Varying an antibody Fv against a rhodanese domain protein

The target was a rhodanese domain-containing protein from Erysipelotrichales, possibly a single domain of the full protein. Its binding site lay mostly on loops, with contributions from helices and a short stretch of strand, and it mixed nonpolar side chains with many acidic ones.

Target sequence: MFGFGKKIEIKKLDINEGYRRYVKNPDKYVIICADEVKDFDNLHIAGAECLPLRIMDHFEDYYPEEDCIYCVYAINPAISERAYKKIYKKGYEVYDMGGFMDFHEQEEGLNASKRSLRRKK

The binder was an antibody Fv with a heavy chain (HC) and a light chain (LC), each numbered sequentially rather than by an antibody scheme.

Starting design: VH: EVQLVQSGAEVKKPGSSVKVSCKASGGNFSLYDISWVRQAPGQGLEWMGVIDRLIETINYAQKFQGRVTITADESTSTAYMELSSLRSEDTAVYYCARSGKGQGVQAFAYWGQGTLVTVSS VL: NFMLTQPHSVSESPGKTVTISCTRSSGDIRTTHVQWYQQRPGSAPTTVIYENEKRPSGVPDRFSGSIDSSSNSASLTISGLKTEDEADYYCQSYDRRIRAVVFGGGTKLTVL

Predicted starting complex, target first:
């Protein structure tokens, strides 16, 4: 529980490094996309799971495990930061990976529908 | 108290479809996922899929992809499972199941009474 | 996809202790929680253990759950066996990669 008037320290993690950590240890790292399902289904980091910011207050219902390291991103980095804060306030180990536009790993790190892949240039 | 009440037993011919209903009471229908699990005579439990109204997702077990359709009607707090192209191997008791508050969405705290579907000529 | 493997059957005398194993085929058993369900003939399953070790209200403390990371398995232990414990028991976990529920094959417990 945060003290009154104290700032929440934002633990940043480069989104590409977060993906590399996940690939190396997928049992320990969980990548969460905080966008709505429609945007997630269009294009997302391979292996990421979707939990929209809109329902982030229910995080512990979807992720009851305390031993995982959570890494959150969204298309809009402001959405990612807000999602980070909600998860952090619940006592989880979490990192803010920021905006999806900074993700530049190889194409095998992306997952999307066939139509969505055609739009990627 | 949470209750899941399912529709009655059905006898179906091969090649037809069946639609089983699951009416939920005691809680906010939108806050909880509904899974479908079946059990053939003398066999184990087999997960078929889940609808999550809060995230707005539907996930199907690979075995049933293409034959199963899970839907929900929020106005009646009722979930439905429809299985098409029925075969004799689909003879089973079909259960709906729901998570409990504070137990995570992957745990089934509440089960319907089961619906026997018999597929025979 | 991982599988959960249980012994097909176990038996033990009233008053004794039995342990039912649930071995995960790939990935760490600790990645997601394990649940245990009891199913008596003709009835829907009921939860006896959730979140690896927790008992729902009304489940006697002679039912306990545990995780063994070295064997990558979960266990349901029933002490002080009673004839009413005769049932099928299923372990269940969640595969986060494919967002799917995984059940073990089930274990028939006979109390002789």
């Amino acid at each position: 529980m945060f003290g009154f008037g104290k700032k929440i320290e934002i633990k940043k993690l480069d989104i590409n490094e977060g993906y590399r950590r996940y690939v190396k240890n997928p049992d320990k790292y969980v990548i969460i996309c905080a966008d709505e399902v429609k945007d997630f289904d269009n294009l997302h980091i391979a292996g990421a799971e979707c939990l929209p910011l809109r329902i982030m207050d229910h995080f512990e219902d979807y992720y009851p495990e305390e031993d995982c390291i959570y890494c959150v991103y969204a298309i809009n980095p402001a959405i990612s930061e807000r999602a980070y804060k909600k998860i952090y306030k619940k006592g989880y180990e979490v990192y803010d990976m920021g905006g999806f536009m900074d993700f530049h790993e190889q194409e095998e790190g992306l997952n999307a529908s066939k139509r969505s892949l055609r739009r990627k240039k | 108290e949470v209750q899941l009440v399912q529709s009655g037993a059905e006898v179906k011919k091969p090649g037809s479809s069946v639609k089983v209903s699951c009416k939920a009471s005691g809680g906010n229908f939108s806050l909880y996922d509904i899974s479908w699990v079946r059990q053939a005579p003398g066999q184990g439990l087999e997960w078929m899929g889940v609808i999550d109204r809060l995230i707005e997702t539907i996930n199907y077990a690979q075995k049933f992809q293409g034959r199963v359709t899970i839907t929900a009607d929020e106005s009646t707090s009722t979930a439905y499972m429809e299985l098409s192209s029925l075969r004799s191997e689909d003879t089973a008791v079909y259960y709906c199941a729901r998570s409990g508050k504070g137990q995570g969405v992957q745990a089934f705290a509440y089960w319907g009474q089961g619906t026997l579907v018999t597929v025979s000529s | 996809n991982f599988m959960l493997t249980q012994p097909h059957s176990v038996s033990e005398s009233p008053g004794k202790t039995v342990t039912i194993s649930c071995t995960r085929s790939s990935g760490d058993i600790r990645t997601t929680h394990v649940q245990w369900y009891q199913q008596r003939p003709g009835s829907a399953p009921t939860t006896v253990i959730y979140e690896n070790e927790k008992r729902p209200s009304g489940v006697p403390d002679r039912f306990s759950g545990s995780i063994d990371s070295s064997s990558n398995s979960a266990s349901l232990t029933i002490s002080g066996l009673k004839t009413e414990d005769e049932a099928d028991y299923y372990c269940q976990s969640y595969d986060r990669r494919i967002r799917a529920v995984v059940f073990g094959g089930g274990t028939k417990l006979t109390v002789l």

All structures were computed, and every statement about binding is a prediction drawn from those models rather than a measurement. Each trial was compared with the incumbent, the best design up to that point.

In the starting model, HC Asp52, Leu54, Ile55 and Thr57 of CDR-H2 covered target Val37, Leu51, Ile55, His58 and Tyr62. HC Val105 of CDR-H3 lay against target Asp61 and Tyr62 and shared a backbone hydrogen bond with the aspartate. CDR-L1 reached target Asp27, Pro64 and Glu65, while LC Arg96 of CDR-L3 rested on target Tyr63 and formed salt bridges with target Glu49 and Glu65.

Trial 1, HC E56G, left the modelled interaction about the same. This CDR-H2 glutamate had only grazed target Val37 and Arg54, and glycine still grazed the valine, so the side chain apparently contributed little. The starting design remained the incumbent.

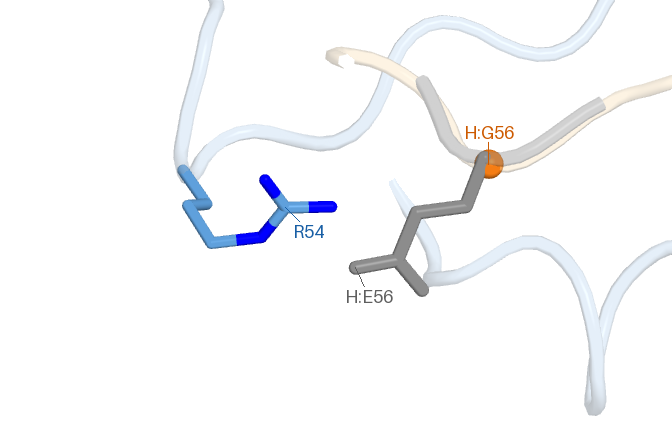
HC E56G is shown near target Arg54, with the old side chain in gray, the new residue in orange and the target in blue. Throughout, dashed lines are the polar contacts of just the one model drawn; a bond that most other predictions lack is treated as absent in the text.

Trial 2, HC I55D, made the modelled interaction much weaker. The isoleucine had nestled among target Leu51, Ile55 and Tyr62, and the variant could not be placed reliably. Burying a charge among nonpolar groups is costly, which probably explained the loss.

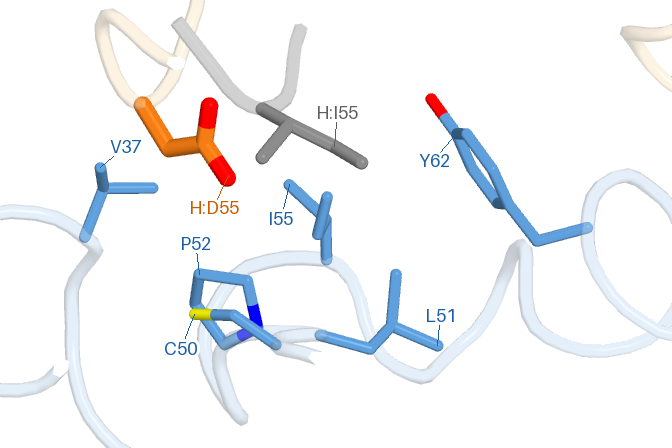
HC I55D is laid onto the earlier pose beside target Leu51, Ile55 and Tyr62.

With HC L31N + HC I55Y in trial 3, the predicted interaction weakened sharply. HC Leu31 of CDR-H1 had merely brushed target His58, whereas HC Ile55 had occupied the nonpolar patch. Tyrosine may have been too bulky there, but no dependable pose emerged and neither replacement was tested alone.

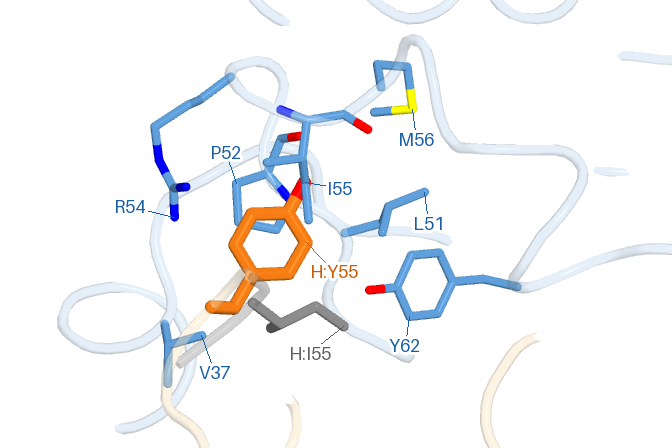
HC I55Y is overlaid on the earlier pose among target Leu51, Pro52, Ile55 and Tyr62.

Trial 4 combined HC L31I + LC R99F and gave a far weaker modelled interaction. HC Leu31 had lightly touched target His58, as LC Arg99 of CDR-L3 had target Cys50. The variant had no trustworthy pose, and such marginal contacts did not explain so large a loss.

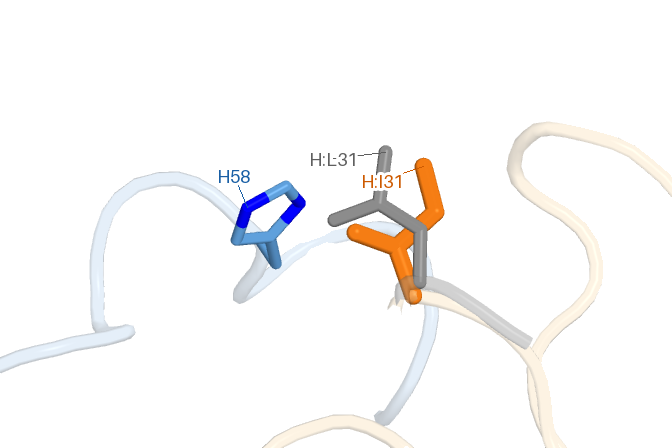
HC L31I is set on the earlier pose next to target His58.

In trial 5, HC L54I + HC I55M weakened the modelled interaction. HC Leu54 had lain against target Ile55 and His58, with a backbone hydrogen bond to target Arg54. Both replacements kept CDR-H2 nonpolar, yet the pose became uncertain, suggesting that shape mattered as well as hydrophobicity.

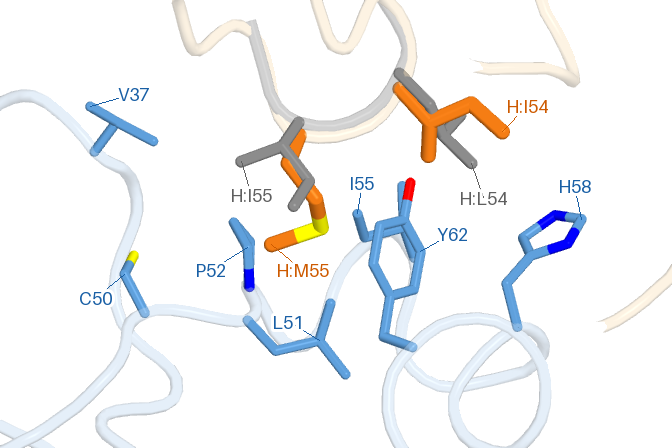
HC L54I + HC I55M are laid onto the earlier pose near target Leu51, Ile55, His58 and Tyr62.

HC L54Y + HC Q106M, in trial 6, left the computed interaction much weaker. The first put a large ring where leucine had fitted, and the second removed a CDR-H3 amide that had skimmed target Tyr62, Pro64 and Glu65. Crowding by the tyrosine was plausible, but the variant's placement was unreliable and the two effects could not be separated.

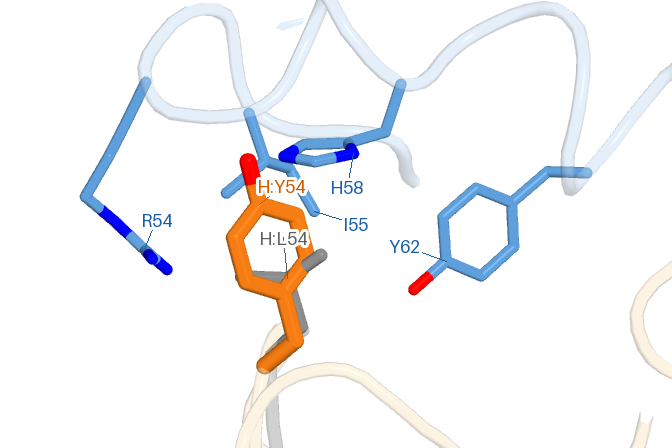
HC L54Y is overlaid on the earlier pose beside target Arg54, Ile55 and His58.

Trial 7 tested LC R99D, and the modelled interaction became much weaker. The arginine had made only glancing contact with target Cys50, and the variant found no convincing pose. Reversing a charge near an acidic surface could have caused repulsion, although the direct contacts did not account for the result.

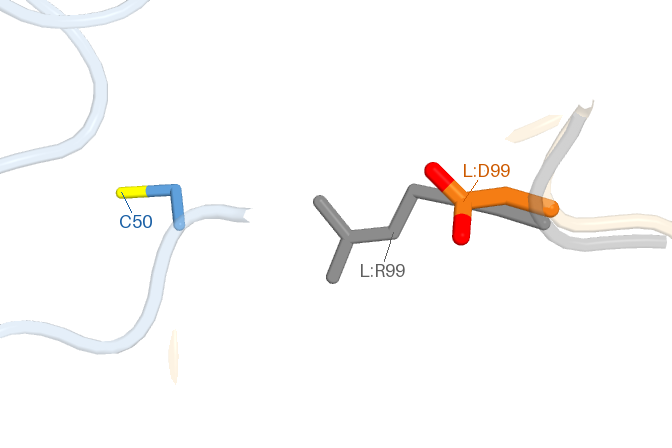
LC R99D is set on the earlier pose near target Cys50.

Trial 8, HC E56G + LC T31A, strengthened the modelled interaction. Glycine again only grazed target Val37, while the CDR-L1 alanine sat against target Asp27 as threonine had. Because HC E56G alone had been neutral, the gain probably came from the alanine or from the pairing, though no new contact explained it. Both replacements passed into the new incumbent.

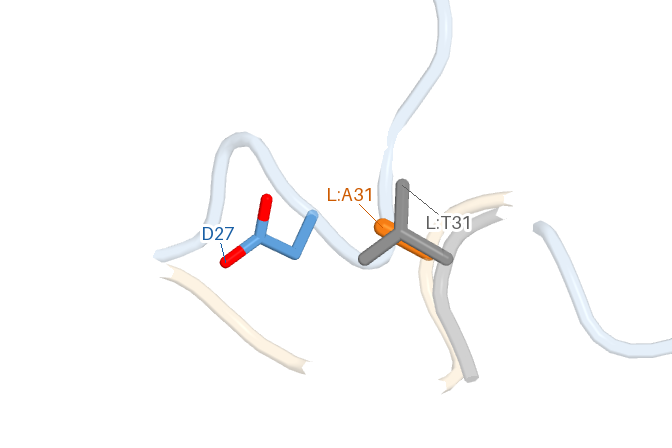
LC T31A is shown beside target Asp27.

In trial 9, HC D52W + LC R99V greatly weakened the predicted interaction. HC Asp52 had pressed against target Tyr62 and hydrogen bonded to it, while LC Arg99 in this incumbent just reached target Phe40. No reliable pose resulted. Exchanging a small hydrogen bond acceptor for a bulky indole was a likely cause, but the valine may have shared the blame.

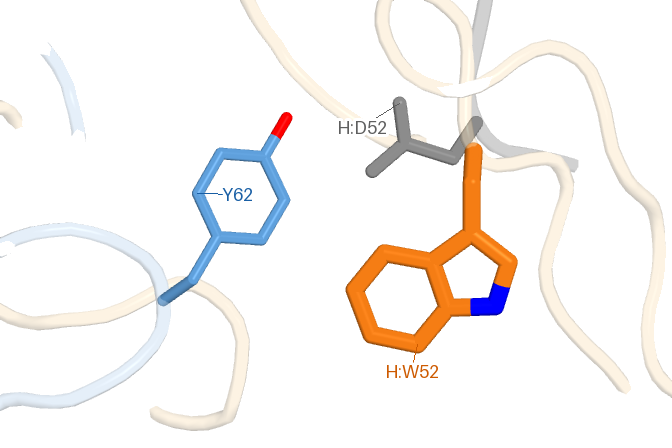
HC D52W is shown next to target Tyr62.

LC H33R, in trial 10, made the modelled interaction stronger. Like histidine, the CDR-L1 arginine lay on target Pro64 and Glu65 and had a backbone hydrogen bond with the latter. It added a hydrogen bond to the backbone of target Pro64 and a salt bridge with target Asp67, and LC Glu51 of CDR-L2 now met the proline too. A long, positive side chain seemed well suited to this acidic loop, and it was carried forward.

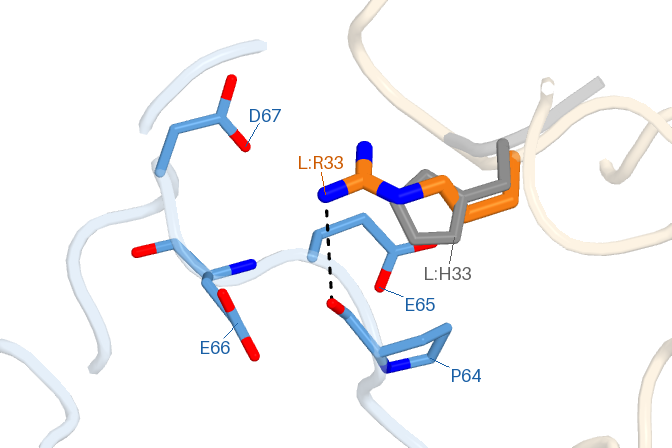
LC H33R is shown with target Pro64, Glu65, Glu66 and Asp67.

Trial 11 introduced HC D33P + HC R53L, and the modelled interaction grew stronger. Neither original residue had touched the target consistently. The new CDR-H1 proline brushed target Tyr62, and the CDR-H2 leucine made no lasting contact. The benefit may therefore have been indirect, perhaps through loop shape, and could be assigned only to the pair. Both joined the incumbent.

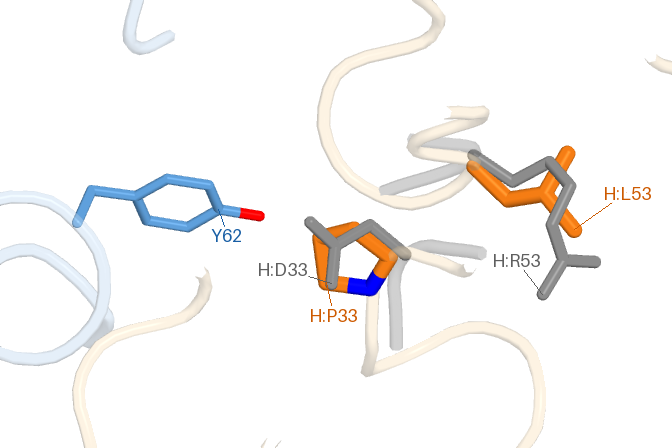
HC D33P + HC R53L are shown with target Tyr62.

Trial 12, HC D52K + LC G27R, produced a weaker modelled interaction. The CDR-L1 arginine turned a faint contact with target Asp27 into a salt bridge, but the lysine lay against target Tyr62 without the former hydrogen bond. The pose also shifted. HC Leu31 engaged target His58 and Tyr62, while HC Leu54 lost its hold on target Arg54 and His58, and HC Thr57 left target Val37. The new contacts apparently did not repay the disruption of CDR-H2.

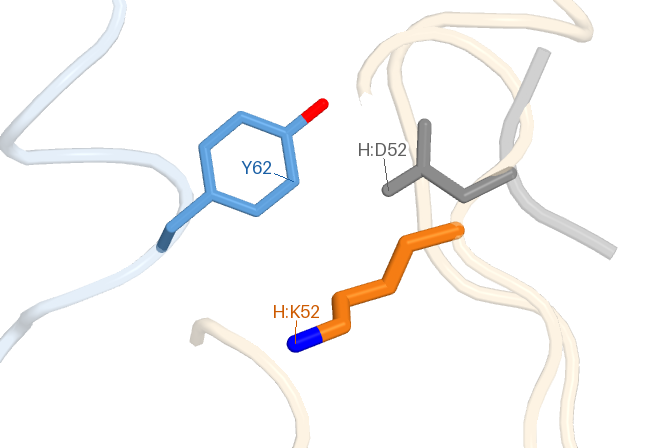
HC D52K is shown beside target Tyr62.

With HC Q106H + LC R33H in trial 13, the predicted interaction was essentially unchanged. HC position 106 lost its light touch on target Tyr62, and LC position 33 gave up the salt bridge to target Asp67 and the hydrogen bond to target Pro64. Either the HC replacement compensated, or those bonds were worth less than trial 10 implied. The incumbent was retained.

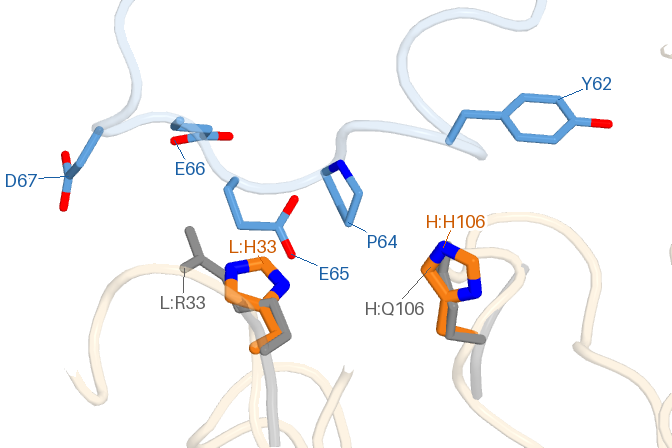
HC Q106H + LC R33H are shown with target Tyr62, Pro64, Glu65 and Asp67.

In trial 14, HC D52E + HC I55L made the modelled interaction far weaker. Glutamate kept the charge but lost the hydrogen bond to target Tyr62 and hardly reached that residue. Leucine stayed on target Ile55 but traded target Leu51 and Tyr62 for Val37 and Pro52. Both positions thus loosened their grip on the same tyrosine, a plausible reason for the loss.

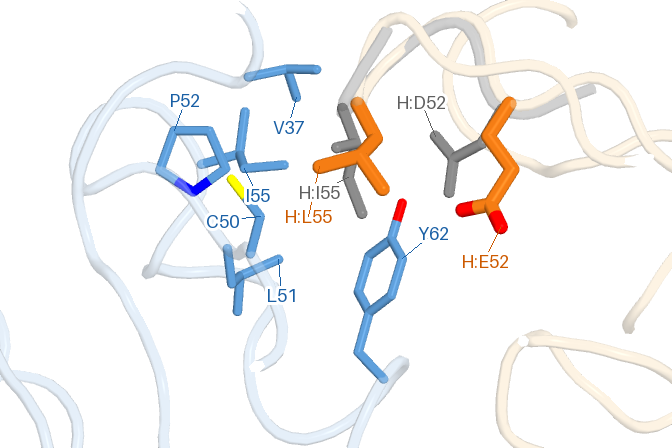
HC D52E + HC I55L are shown among target Val37, Leu51, Pro52, Ile55 and Tyr62.

Trial 15, LC R99Y, made no appreciable difference to the modelled interaction. The arginine had no persistent contact in this incumbent, whereas tyrosine hydrogen bonded to the backbone of target Ala48 and leaned on target Arg115. CDR-H2 also picked up contacts with target Arg115 and Leu117. Why these additions brought no gain was unclear, and the replacement was not kept.

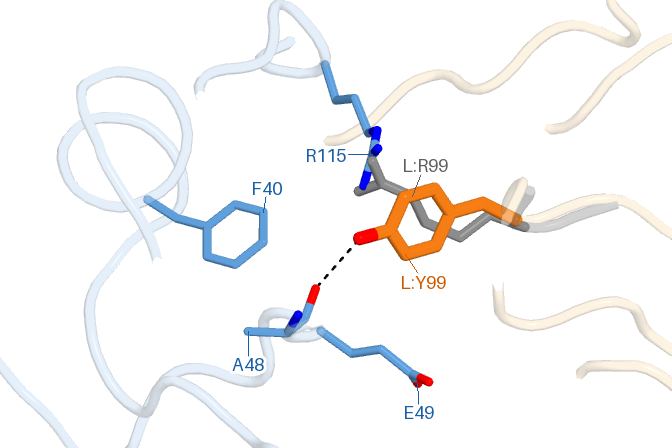
LC R99Y is shown with target Phe40, Ala48, Glu49 and Arg115.

HC I55L + LC R33H, in trial 16, held the computed interaction about level. Leucine again favored target Val37 and Pro52 over Leu51 and Tyr62, and histidine again lacked the arginine's extra bonds. The tolerance of leucine here pointed toward HC D52E as the main liability in trial 14, although that replacement was never isolated. The incumbent stayed in place.

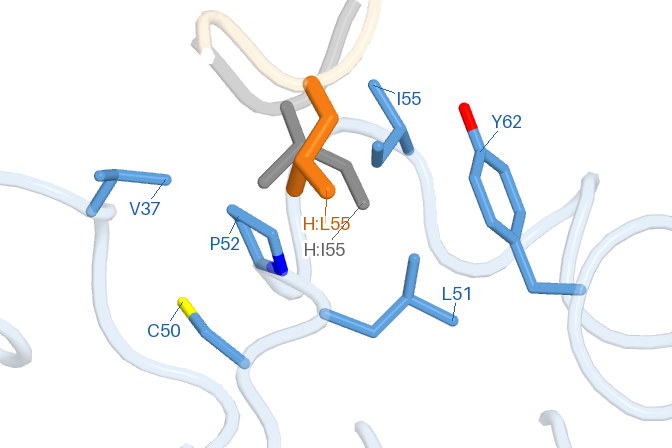
HC I55L is shown near target Val37, Leu51, Pro52, Ile55 and Tyr62.

The best design overall came from trial 11 and carried HC D33P + HC R53L + HC E56G + LC T31A + LC H33R. Its interface was predicted with confidence, and its modelled interaction was much stronger than that of the start.

Final design: VH: EVQLVQSGAEVKKPGSSVKVSCKASGGNFSLYPISWVRQAPGQGLEWMGVIDLLIGTINYAQKFQGRVTITADESTSTAYMELSSLRSEDTAVYYCARSGKGQGVQAFAYWGQGTLVTVSS VL: NFMLTQPHSVSESPGKTVTISCTRSSGDIRATRVQWYQQRPGSAPTTVIYENEKRPSGVPDRFSGSIDSSSNSASLTISGLKTEDEADYYCQSYDRRIRAVVFGGGTKLTVL

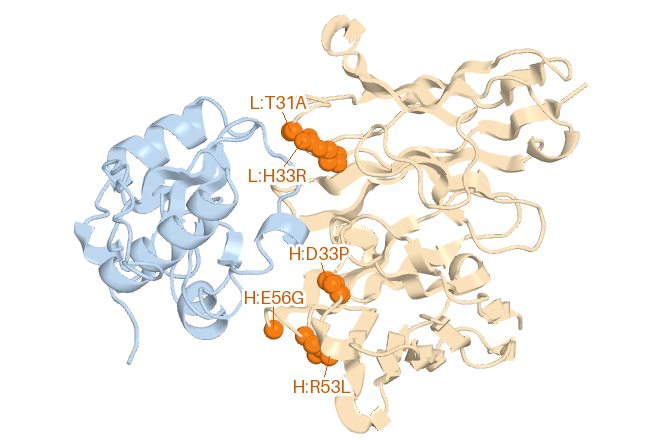
The whole final complex is shown with the target in pale blue, the binder in pale orange and the side chains that differ from the start as orange spheres.

The predictions favored a binder that held target Tyr62 and its nonpolar neighbors closely. That meant a short hydrogen bond acceptor at HC Asp52 and well-fitted aliphatic side chains at HC Leu54 and Ile55, with leucine tolerated at the latter in one pairing. HC Thr57, HC Val105, LC Asp28 and the salt-bridging LC Arg96 also carried the interface, though they were never varied. In CDR-L1, the models favored a small alanine at position 31 and, less decisively, arginine at position 33 facing the acidic loop. Away from the main contacts, they favored HC Pro33 and Leu53 together.

The clearest things to avoid were aspartate at HC position 55 or LC position 99, each of which sufficed to weaken the modelled interaction greatly. Every pair that replaced HC Asp52 or Leu54, or put a ring at HC position 55, also fared poorly, so the predictions favored preserving the fit of CDR-H2 over adding contacts at the rim.